# A minibinder and the helical face of a DUF3509 protein

An aspartate stands out on this face of the target, a DUF3509 domain-containing protein, placing a negative charge beside a stretch of leucine, isoleucine and valine. A 65-residue minibinder with two helices lies across it. Every structure and binding outcome here is a computed prediction, and none has been measured.

Target: MERICSLLNEALTPYQTHLGTADPSGNRQLTVHDPLSGITLRRTVSERQLQEQRLLIDLVDGLHRDLQIAEGRLQPCVIAALQHRQQPQGTFA

Starting binder: SNLSLEEQEKAVTAEYEMNRALYDEAEARGEPKDSQLMQLLRSKFLLWRNFRIAVRRQIERERNQ

Predicted complex (target, then binder):
Amino acid sequence: MERICSLLNEALTPYQTHLGTADPSGNRQLTVHDPLSGITLRRTVSERQLQEQRLLIDLVDGLHRDLQIAEGRLQPCVIAALQHRQQPQGTFA
Amino acid sequence: SNLSLEEQEKAVTAEYEMNRALYDEAEARGEPKDSQLMQLLRSKFLLWRNFRIAVRRQIERERNQ
Repeated sequence: MERICSLLNEALTPYQTHLGTADPSGNRQLTVHDPLSGITLRRTVSERQLQEQRLLIDLVDGLHRDLQIAEGRLQPCVIAALQHRQQPQGTFA
Repeated sequence: SNLSLEEQEKAVTAEYEMNRALYDEAEARGEPKDSQLMQLLRSKFLLWRNFRIAVRRQIERERNQ
């Protein structure tokens, strides 16, 4: 478990990533802080999200997207447009 | 369940390769490099590259123990 906290912190550099202690339900507070902008995201994460590859990848991808929105580098409408433009298998109907 | 570092490296490498390809395809279509789309795609593939580096470094640390 502590290894995953170290990996997240290295992967999300230069953001400062902290993973709190488990509550009685096994959930932890994940905090991602940008010291330059002062922006802080907080998420409650489950043990399963930290231990399963698919869930961990989805968590990291979502954190990145939310940070880009919070930093003002990405508008939600651009995300929607990207998803529509990058679906070449013809599933947009 | 059983999350091994080798399986993590493989999954993160696949994410990197997919996101790099999305960036390259958008660049090839002429998407402006300063657009929010290109900035997003670049930041995404760089994120997965950093994650792959972190996982590979942890694998090396464990092999040297």

Each candidate adds mutations to the baseline, the best design so far, and is compared with it. Mutations are always in the binder.

## The second helix and its surroundings

Q: Binder Leu37 rests on target Leu82, and binder Leu47 on target Leu12, Val60 and His64. Does a candidate with Leu37Gln and Leu47Phe outperform the starting design?

A: No, it is predicted to underperform, with no reliable bound arrangement. Glutamine may be too polar or phenylalanine too bulky, but the effects cannot be separated.

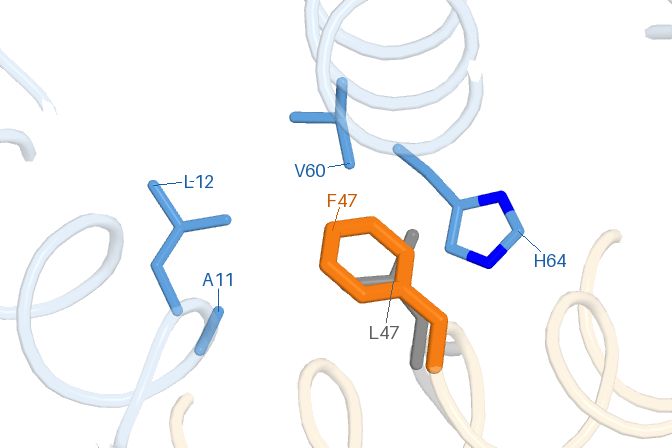
Leu47Phe, with the old side chain gray, the new one orange, and target Ala11, Leu12, Val60 and His64 blue. Only one of the repeated predictions is pictured each time, with dashes for its possible hydrogen bonds; a bond that most other predictions lack is treated as absent in the text.

Q: Binder Glu7 hydrogen-bonds to target Gln53, while binder Phe51 lies against target Ala11 and Val60. Are Glu7Met and Phe51His expected to increase affinity?

A: No, a decrease is expected, and the binder's placement becomes uncertain. Histidine's polar ring may suit this nonpolar patch poorly, though it is not tested alone.

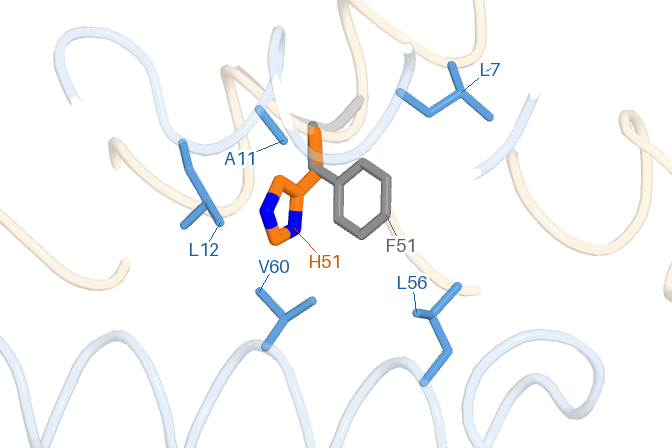
Phe51His, overlaid on the baseline pose, with target Leu7, Ala11, Leu56 and Val60.

Q: Binder loop residue Glu31 has no steady partner, whereas binder Gln36 touches target Arg73 and Val78 and hydrogen-bonds to the target's Gln75 backbone. What effect do Glu31Asn and Gln36Met have?

A: A very unfavourable one: predicted binding suffers badly, and no clear pose emerges. Methionine cannot donate glutamine's side-chain hydrogen bond, which may be part of the reason.

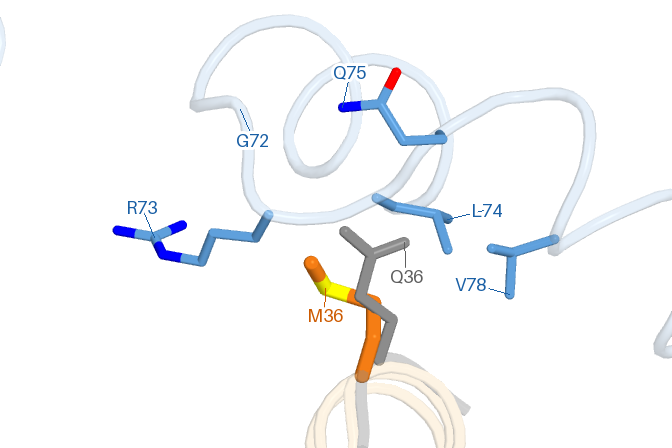
Gln36Met, overlaid on the baseline pose, with target Arg73, Gln75 and Val78.

Q: Binder Asn50 sits against target Ala11. Does Asn50Leu weaken or strengthen the grip?

A: It greatly weakens the modelled grip, leaving no dependable pose. Leucine might seem a natural partner for alanine, and the contacts do not explain the loss.

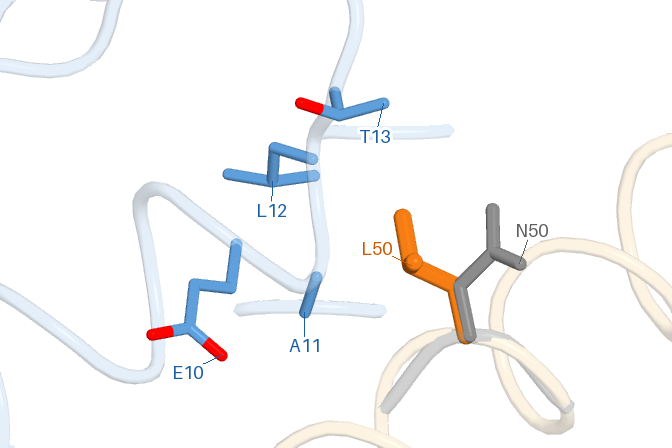
Asn50Leu, overlaid on the baseline pose, with target Glu10, Ala11 and Thr13.

Q: Binder Ser1 and Leu22 only graze target Gln51 and Gln86, respectively, while binder Phe51 meets target Ala11 and Val60. Are Ser1Met, Leu22Ala and Phe51Leu deleterious?

A: Yes, severely so in the prediction, which cannot place the binder with confidence. Leucine may cover less of the patch than the ring does, although the other mutations could contribute.

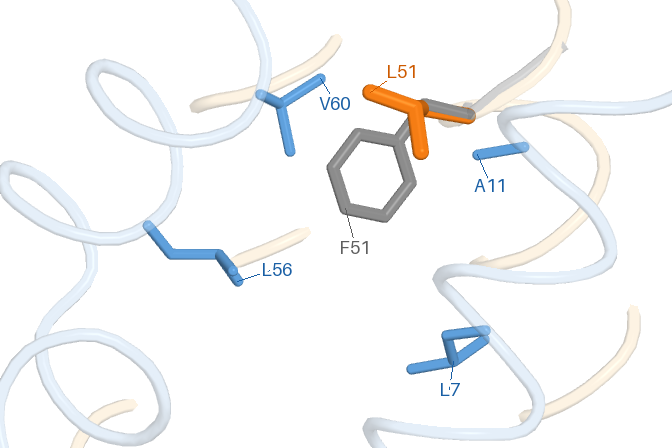
Phe51Leu, overlaid on the baseline pose, with target Leu7, Ala11, Leu56 and Val60.

Q: Binder Glu31 lies between the helices, without a lasting target contact. Does Glu31Leu outperform the baseline?

A: No, its predicted binding is weaker and its pose unsettled. No lost contact accounts for this; perhaps the loop prefers a polar or acidic residue.

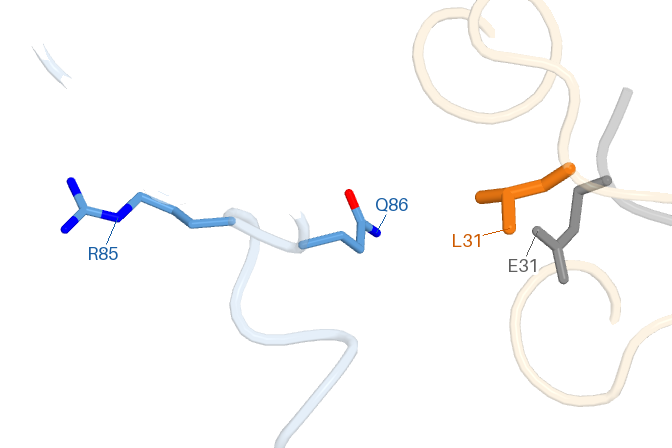
Glu31Leu with target Arg85 and Gln86.

Q: Binder Leu41 brushes target Leu82, and binder Lys44 forms a salt bridge with target Asp61 while leaning on target His64. Should Leu41Glu and Lys44Ala raise affinity?

A: No, lower affinity is expected, with no trustworthy pose. Alanine cannot keep the salt bridge, a plausible cost, and the added negative charge may also matter.

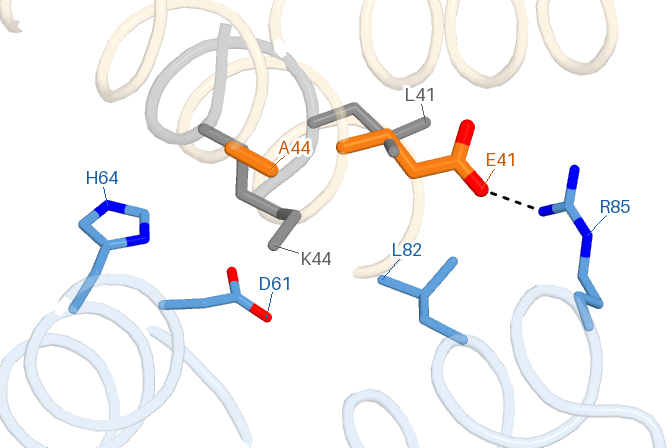
Lys44Ala and Leu41Glu with target Asp61, His64, Leu82 and Arg85.

Q: In the binder's first helix, Leu22 skims target Gln86 and Glu25 has no regular partner; binder Phe51 covers target Ala11 and Val60. How do Leu22Thr, Glu25Gln and Phe51Leu affect binding?

A: Computed binding suffers greatly, and the pose is unresolved. Suspicion again falls on the lost ring, but both Phe51Leu candidates also alter position 22.

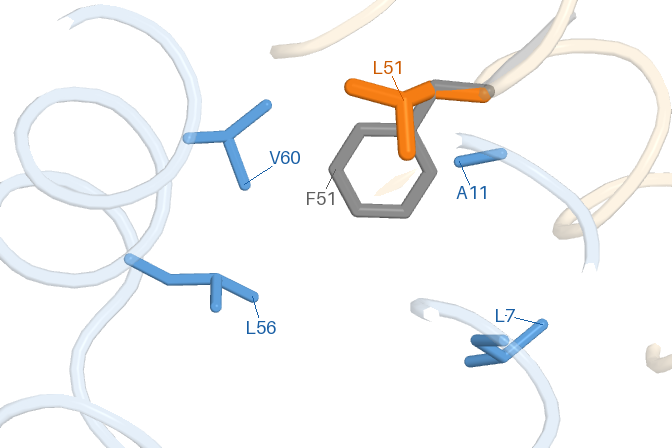
Phe51Leu, superimposed on the baseline pose, with target Leu7, Ala11, Leu56 and Val60.

Q: Binder Leu22 just reaches target Gln86, while binder Leu40 and Asn50 rest on target Leu74 and Ala11, respectively. Do Leu22Ala, Leu40Glu and Asn50Gln loosen or tighten the grip?

A: They loosen the predicted grip sharply, and no convincing complex forms. A carboxylate against target Leu74 could be costly, but no mutation is isolated. The starting design remains the baseline.

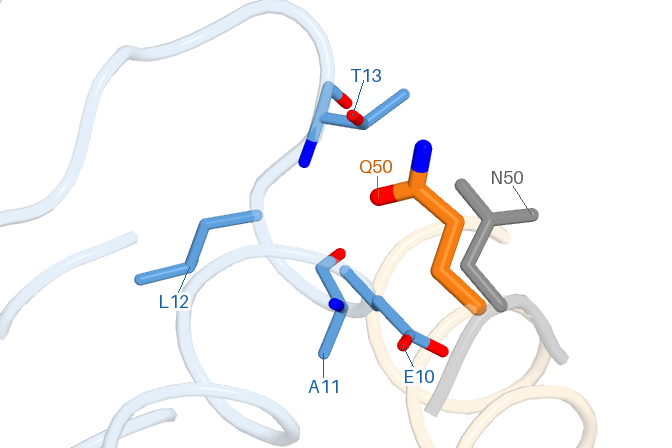
Asn50Gln, overlaid on the baseline pose, with target Glu10, Ala11 and Thr13.

## The aromatic pair at the centre

Q: Binder Trp48 spreads over target Ile57, Val60 and Asp61. Is Trp48His deleterious?

A: No, it is predicted to be highly advantageous, and this candidate becomes the baseline. His48 hydrogen-bonds to target Asp61. The backbones of binder Leu3 and Ser4 gain hydrogen bonds to target Arg3 and Gln53, while binder Ser43 and Lys44 lose contacts with target His64. These distant changes suggest that a smaller ring lets the whole binder settle differently.

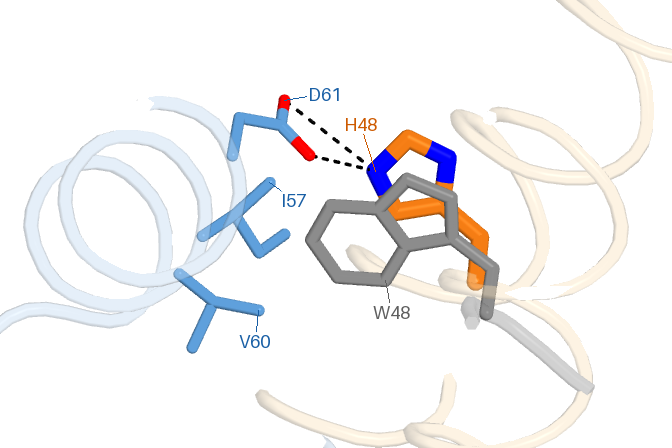
Trp48His with target Ile57, Val60 and Asp61.

Q: Binder Glu7 now rests against target Gln53, and binder His48 bonds to target Asp61. Are Glu7Met and His48Phe expected to increase affinity?

A: Yes, an increase is expected, and both enter the baseline. Met7 keeps the contact with target Gln53, Phe48 lies on target Ile57 and Asp61, and binder Gln36 regains its bond to the target's Gln75 backbone. Either mutation may supply the gain, but histidine's hydrogen bond appears dispensable, so ring size may matter more.

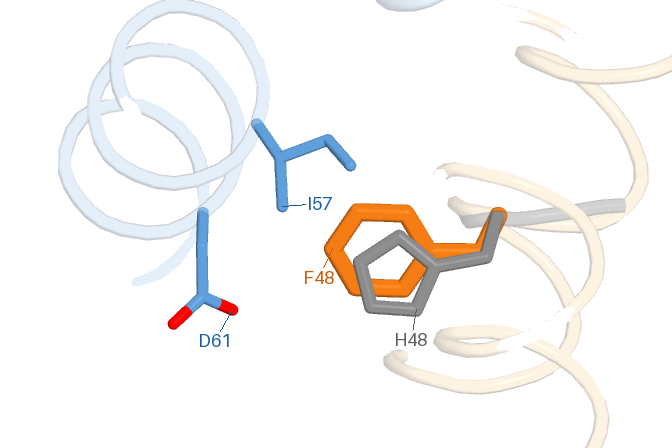
His48Phe with target Ile57 and Asp61.

Q: Binder Asn50 now only grazes target Glu10 and Ala11, while binder Phe51 nestles among target Ala11, Leu56, Ile57 and Val60. What is the effect of Asn50Gln and Phe51Met?

A: Strongly unfavourable in the model, with no reliable pose. Flexible methionine may be a poor substitute for a flat ring, though the longer amide at position 50 could also hurt.

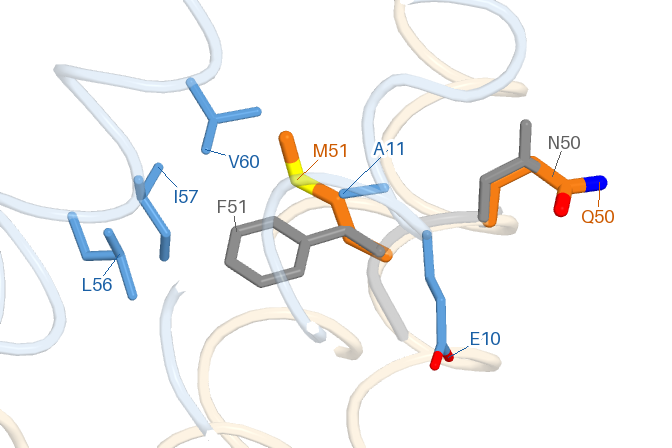
Phe51Met and Asn50Gln, overlaid on the baseline pose, with target Glu10, Ala11, Leu56, Ile57 and Val60.

Q: With binder Phe51 in that same nonpolar patch, does Phe51Ile alone weaken or strengthen the grip?

A: It greatly weakens the predicted grip and leaves the placement uncertain. This isolates position 51: being hydrophobic is apparently insufficient, and the patch probably needs phenylalanine's reach and shape.

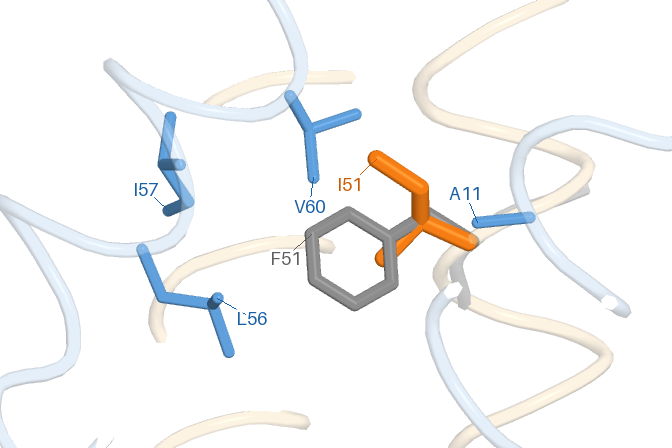
Phe51Ile, overlaid on the baseline pose, with target Ala11, Leu56, Ile57 and Val60.

## The flanks and their charged residues

Q: Binder Leu3 touches target Ile4, Gln51 and Gln53, and its backbone bonds to target Arg3. Binder Arg29 sits near the like-charged target Arg85, and binder Lys44 pairs with target Asp61 and touches target Leu82. Are Leu3Trp, Arg29Glu and Lys44Ser deleterious?

A: Yes, predicted binding declines. Glu29 gains a salt bridge to target Arg85, but Trp3 keeps only target Gln51, and Ser44 merely brushes target His64. The losses at positions 3 and 44 plausibly outweigh the new charge pair.

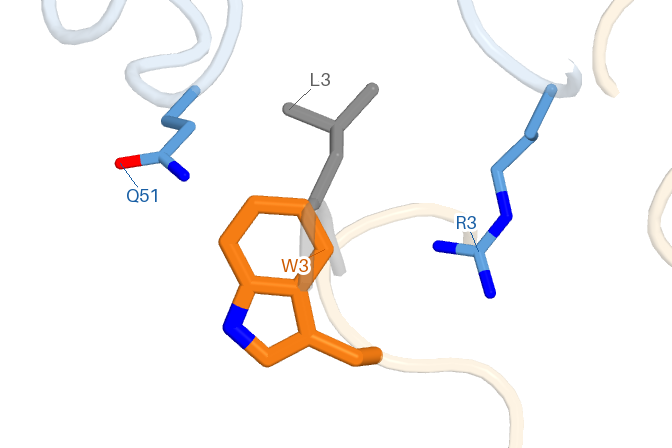
Leu3Trp, with the old binder overlaid on the new pose, beside target Arg3 and Gln51.

Q: Binder Gln8 touches target Gln53 and bonds to its backbone, binder Leu40 lies on target Leu74 and Leu82, and binder Lys44 pairs with target Asp61. Do Gln8Lys, Leu40Tyr and Lys44Arg beat the baseline?

A: No, predicted performance is on par, and the baseline stays. Lys8 bonds to the target's Gln51 backbone, and Tyr40 keeps both leucine contacts while hydrogen-bonding to target Arg65. Arg44 retains the salt bridge but approaches that same positive residue, and binder Leu3 loses contacts. Gains and losses seem to cancel.

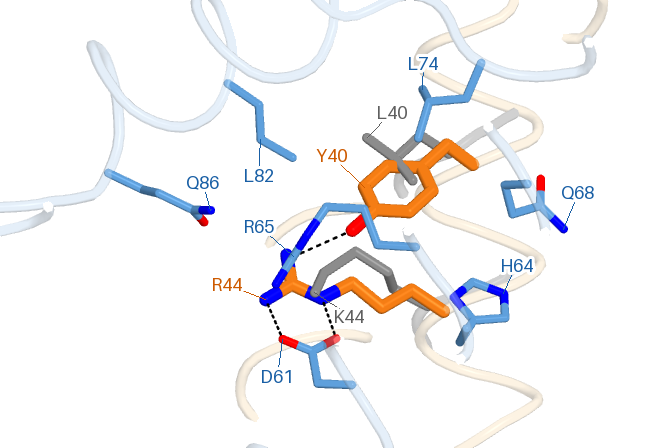
Leu40Tyr and Lys44Arg with target Asp61, His64, Arg65, Leu74 and Leu82.

Q: Binder Leu37 meets target Val78 and Leu82, binder Leu40 meets target Leu74 and Leu82, and binder Lys44 bridges to target Asp61. Should Leu37Ile, Leu40Arg and Lys44Arg raise affinity?

A: Yes, higher affinity is expected, and all three join the baseline. Ile37 touches target Leu82, Arg40 stretches over target Leu74, Val78 and Leu82, and Arg44 keeps the bridge. Binder Glu31 gains a salt bridge to target Arg85, and binder Ser43 a hydrogen bond to target Gln68, although binder Gln36 loses its bond to the target backbone. Arg40's hydrocarbon stem may serve as a nonpolar surface, but the credit belongs to the set.

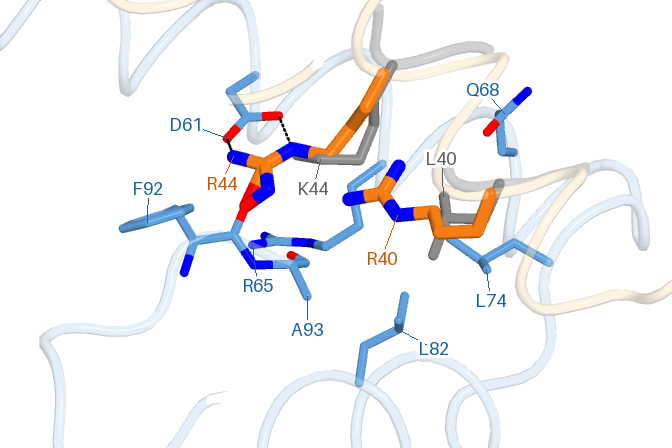
Leu40Arg and Lys44Arg with target Asp61, Arg65, Gln68, Leu74 and Leu82.

Q: The binder's own Ala11 lightly touches target Gln53 and Ile57, and binder Glu31 pairs with target Arg85. What effect do Ala11Gly and Glu31Asp have?

A: A neutral one: computed binding is essentially unaltered, and neither is kept. Gly11 stays marginal and Asp31 preserves the salt bridge, which probably explains why little changes.

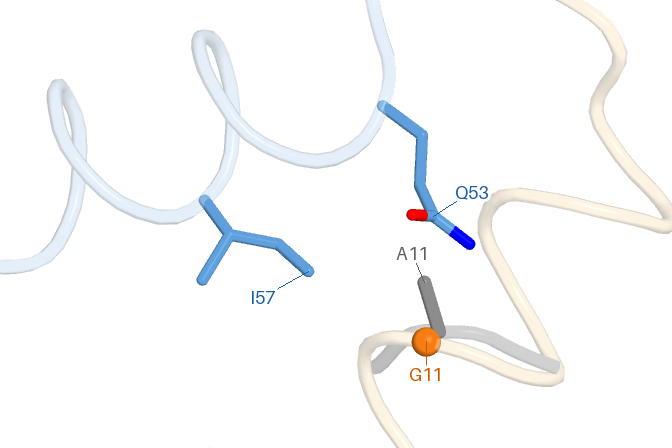
Binder Ala11Gly with target Gln53 and Ile57.

Q: Binder Glu15 forms a salt bridge with target Arg54 and leans on target Ile57, while binder Leu22 rests on target Gln86. Do Glu15Phe and Leu22His loosen or tighten the grip?

A: They loosen the modelled grip drastically, with no clear pose. Replacing a paired charge with a bulky ring is a plausible cause, though His22 may share the blame.

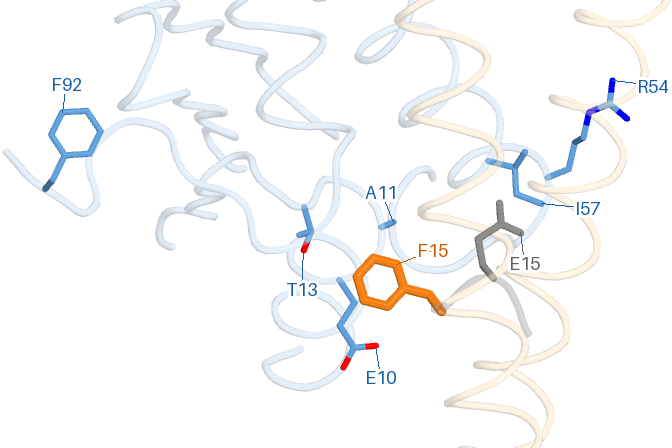
Glu15Phe with target residues including Arg54 and Ile57.

Q: Binder Arg40 spans target Leu74, Val78 and Leu82, and binder Phe51 sits among target Ala11, Leu56, Ile57 and Val60. Are Arg40Ile and Phe51Ile deleterious?

A: Yes, predicted binding falls steeply, and the binder has no dependable placement. Phe51Ile alone is very damaging in an earlier baseline, so this says little about isoleucine at position 40.

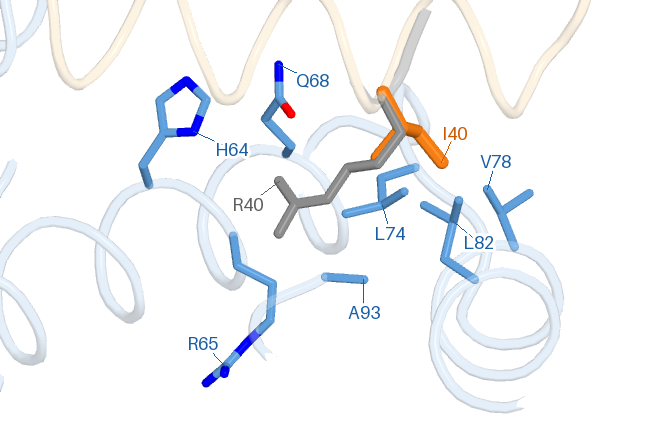
Arg40Ile, overlaid on the baseline pose, with target Leu74, Val78 and Leu82.

## The whole interface

The best design carries Glu7Met, Leu37Ile, Leu40Arg, Lys44Arg and Trp48Phe, the last reached by way of histidine. It is predicted to bind far better than the start, with a confidently modelled interface.

Final binder: SNLSLEMQEKAVTAEYEMNRALYDEAEARGEPKDSQIMQRLRSRFLLFRNFRIAVRRQIERERNQ

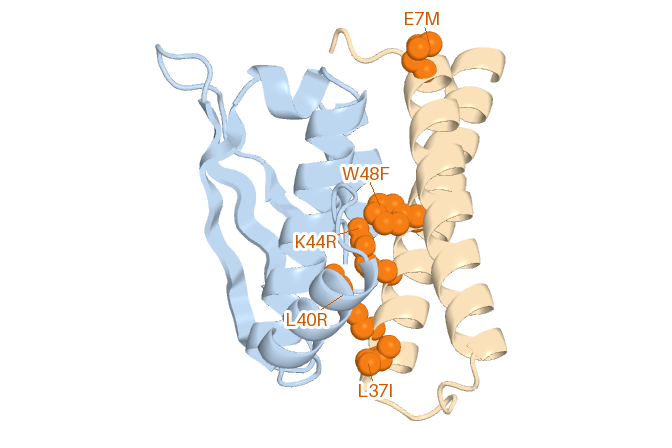
The final complex, with the target pale blue, the binder pale orange, and side chains that differ from the start as orange spheres.

The predictions favour a nonpolar centre on the binder's second helix, where Leu47, Phe48 and Phe51 cover the surface around target Ile57 and Val60. Position 51 appears to need phenylalanine: every candidate with histidine, leucine, methionine or isoleucine there fares worse, though only isoleucine is tested alone. Position 48 does better with a ring smaller than tryptophan.

Around this centre, the favoured design matches charges. Binder Arg44, Glu15, Glu31, Arg61 and Glu62 pair with target Asp61, Arg54, Arg85, Glu10 and Arg3, respectively. Lysine also makes the bridge at position 44, as does aspartate at 31. On one flank, binder Ile37, Arg40 and Leu41 supply aliphatic surface around target Leu82; on the other, binder Leu3 and the nearby backbone hold target Arg3, Ile4 and Gln53.

The predictions argue against leucine at binder positions 31 and 50. Less firmly, because the evidence comes from combined mutations, they also discourage removing the charges at 15 and 44, replacing Gln36 with methionine, placing an acid at 40, and putting aromatic bulk at 3 or 47.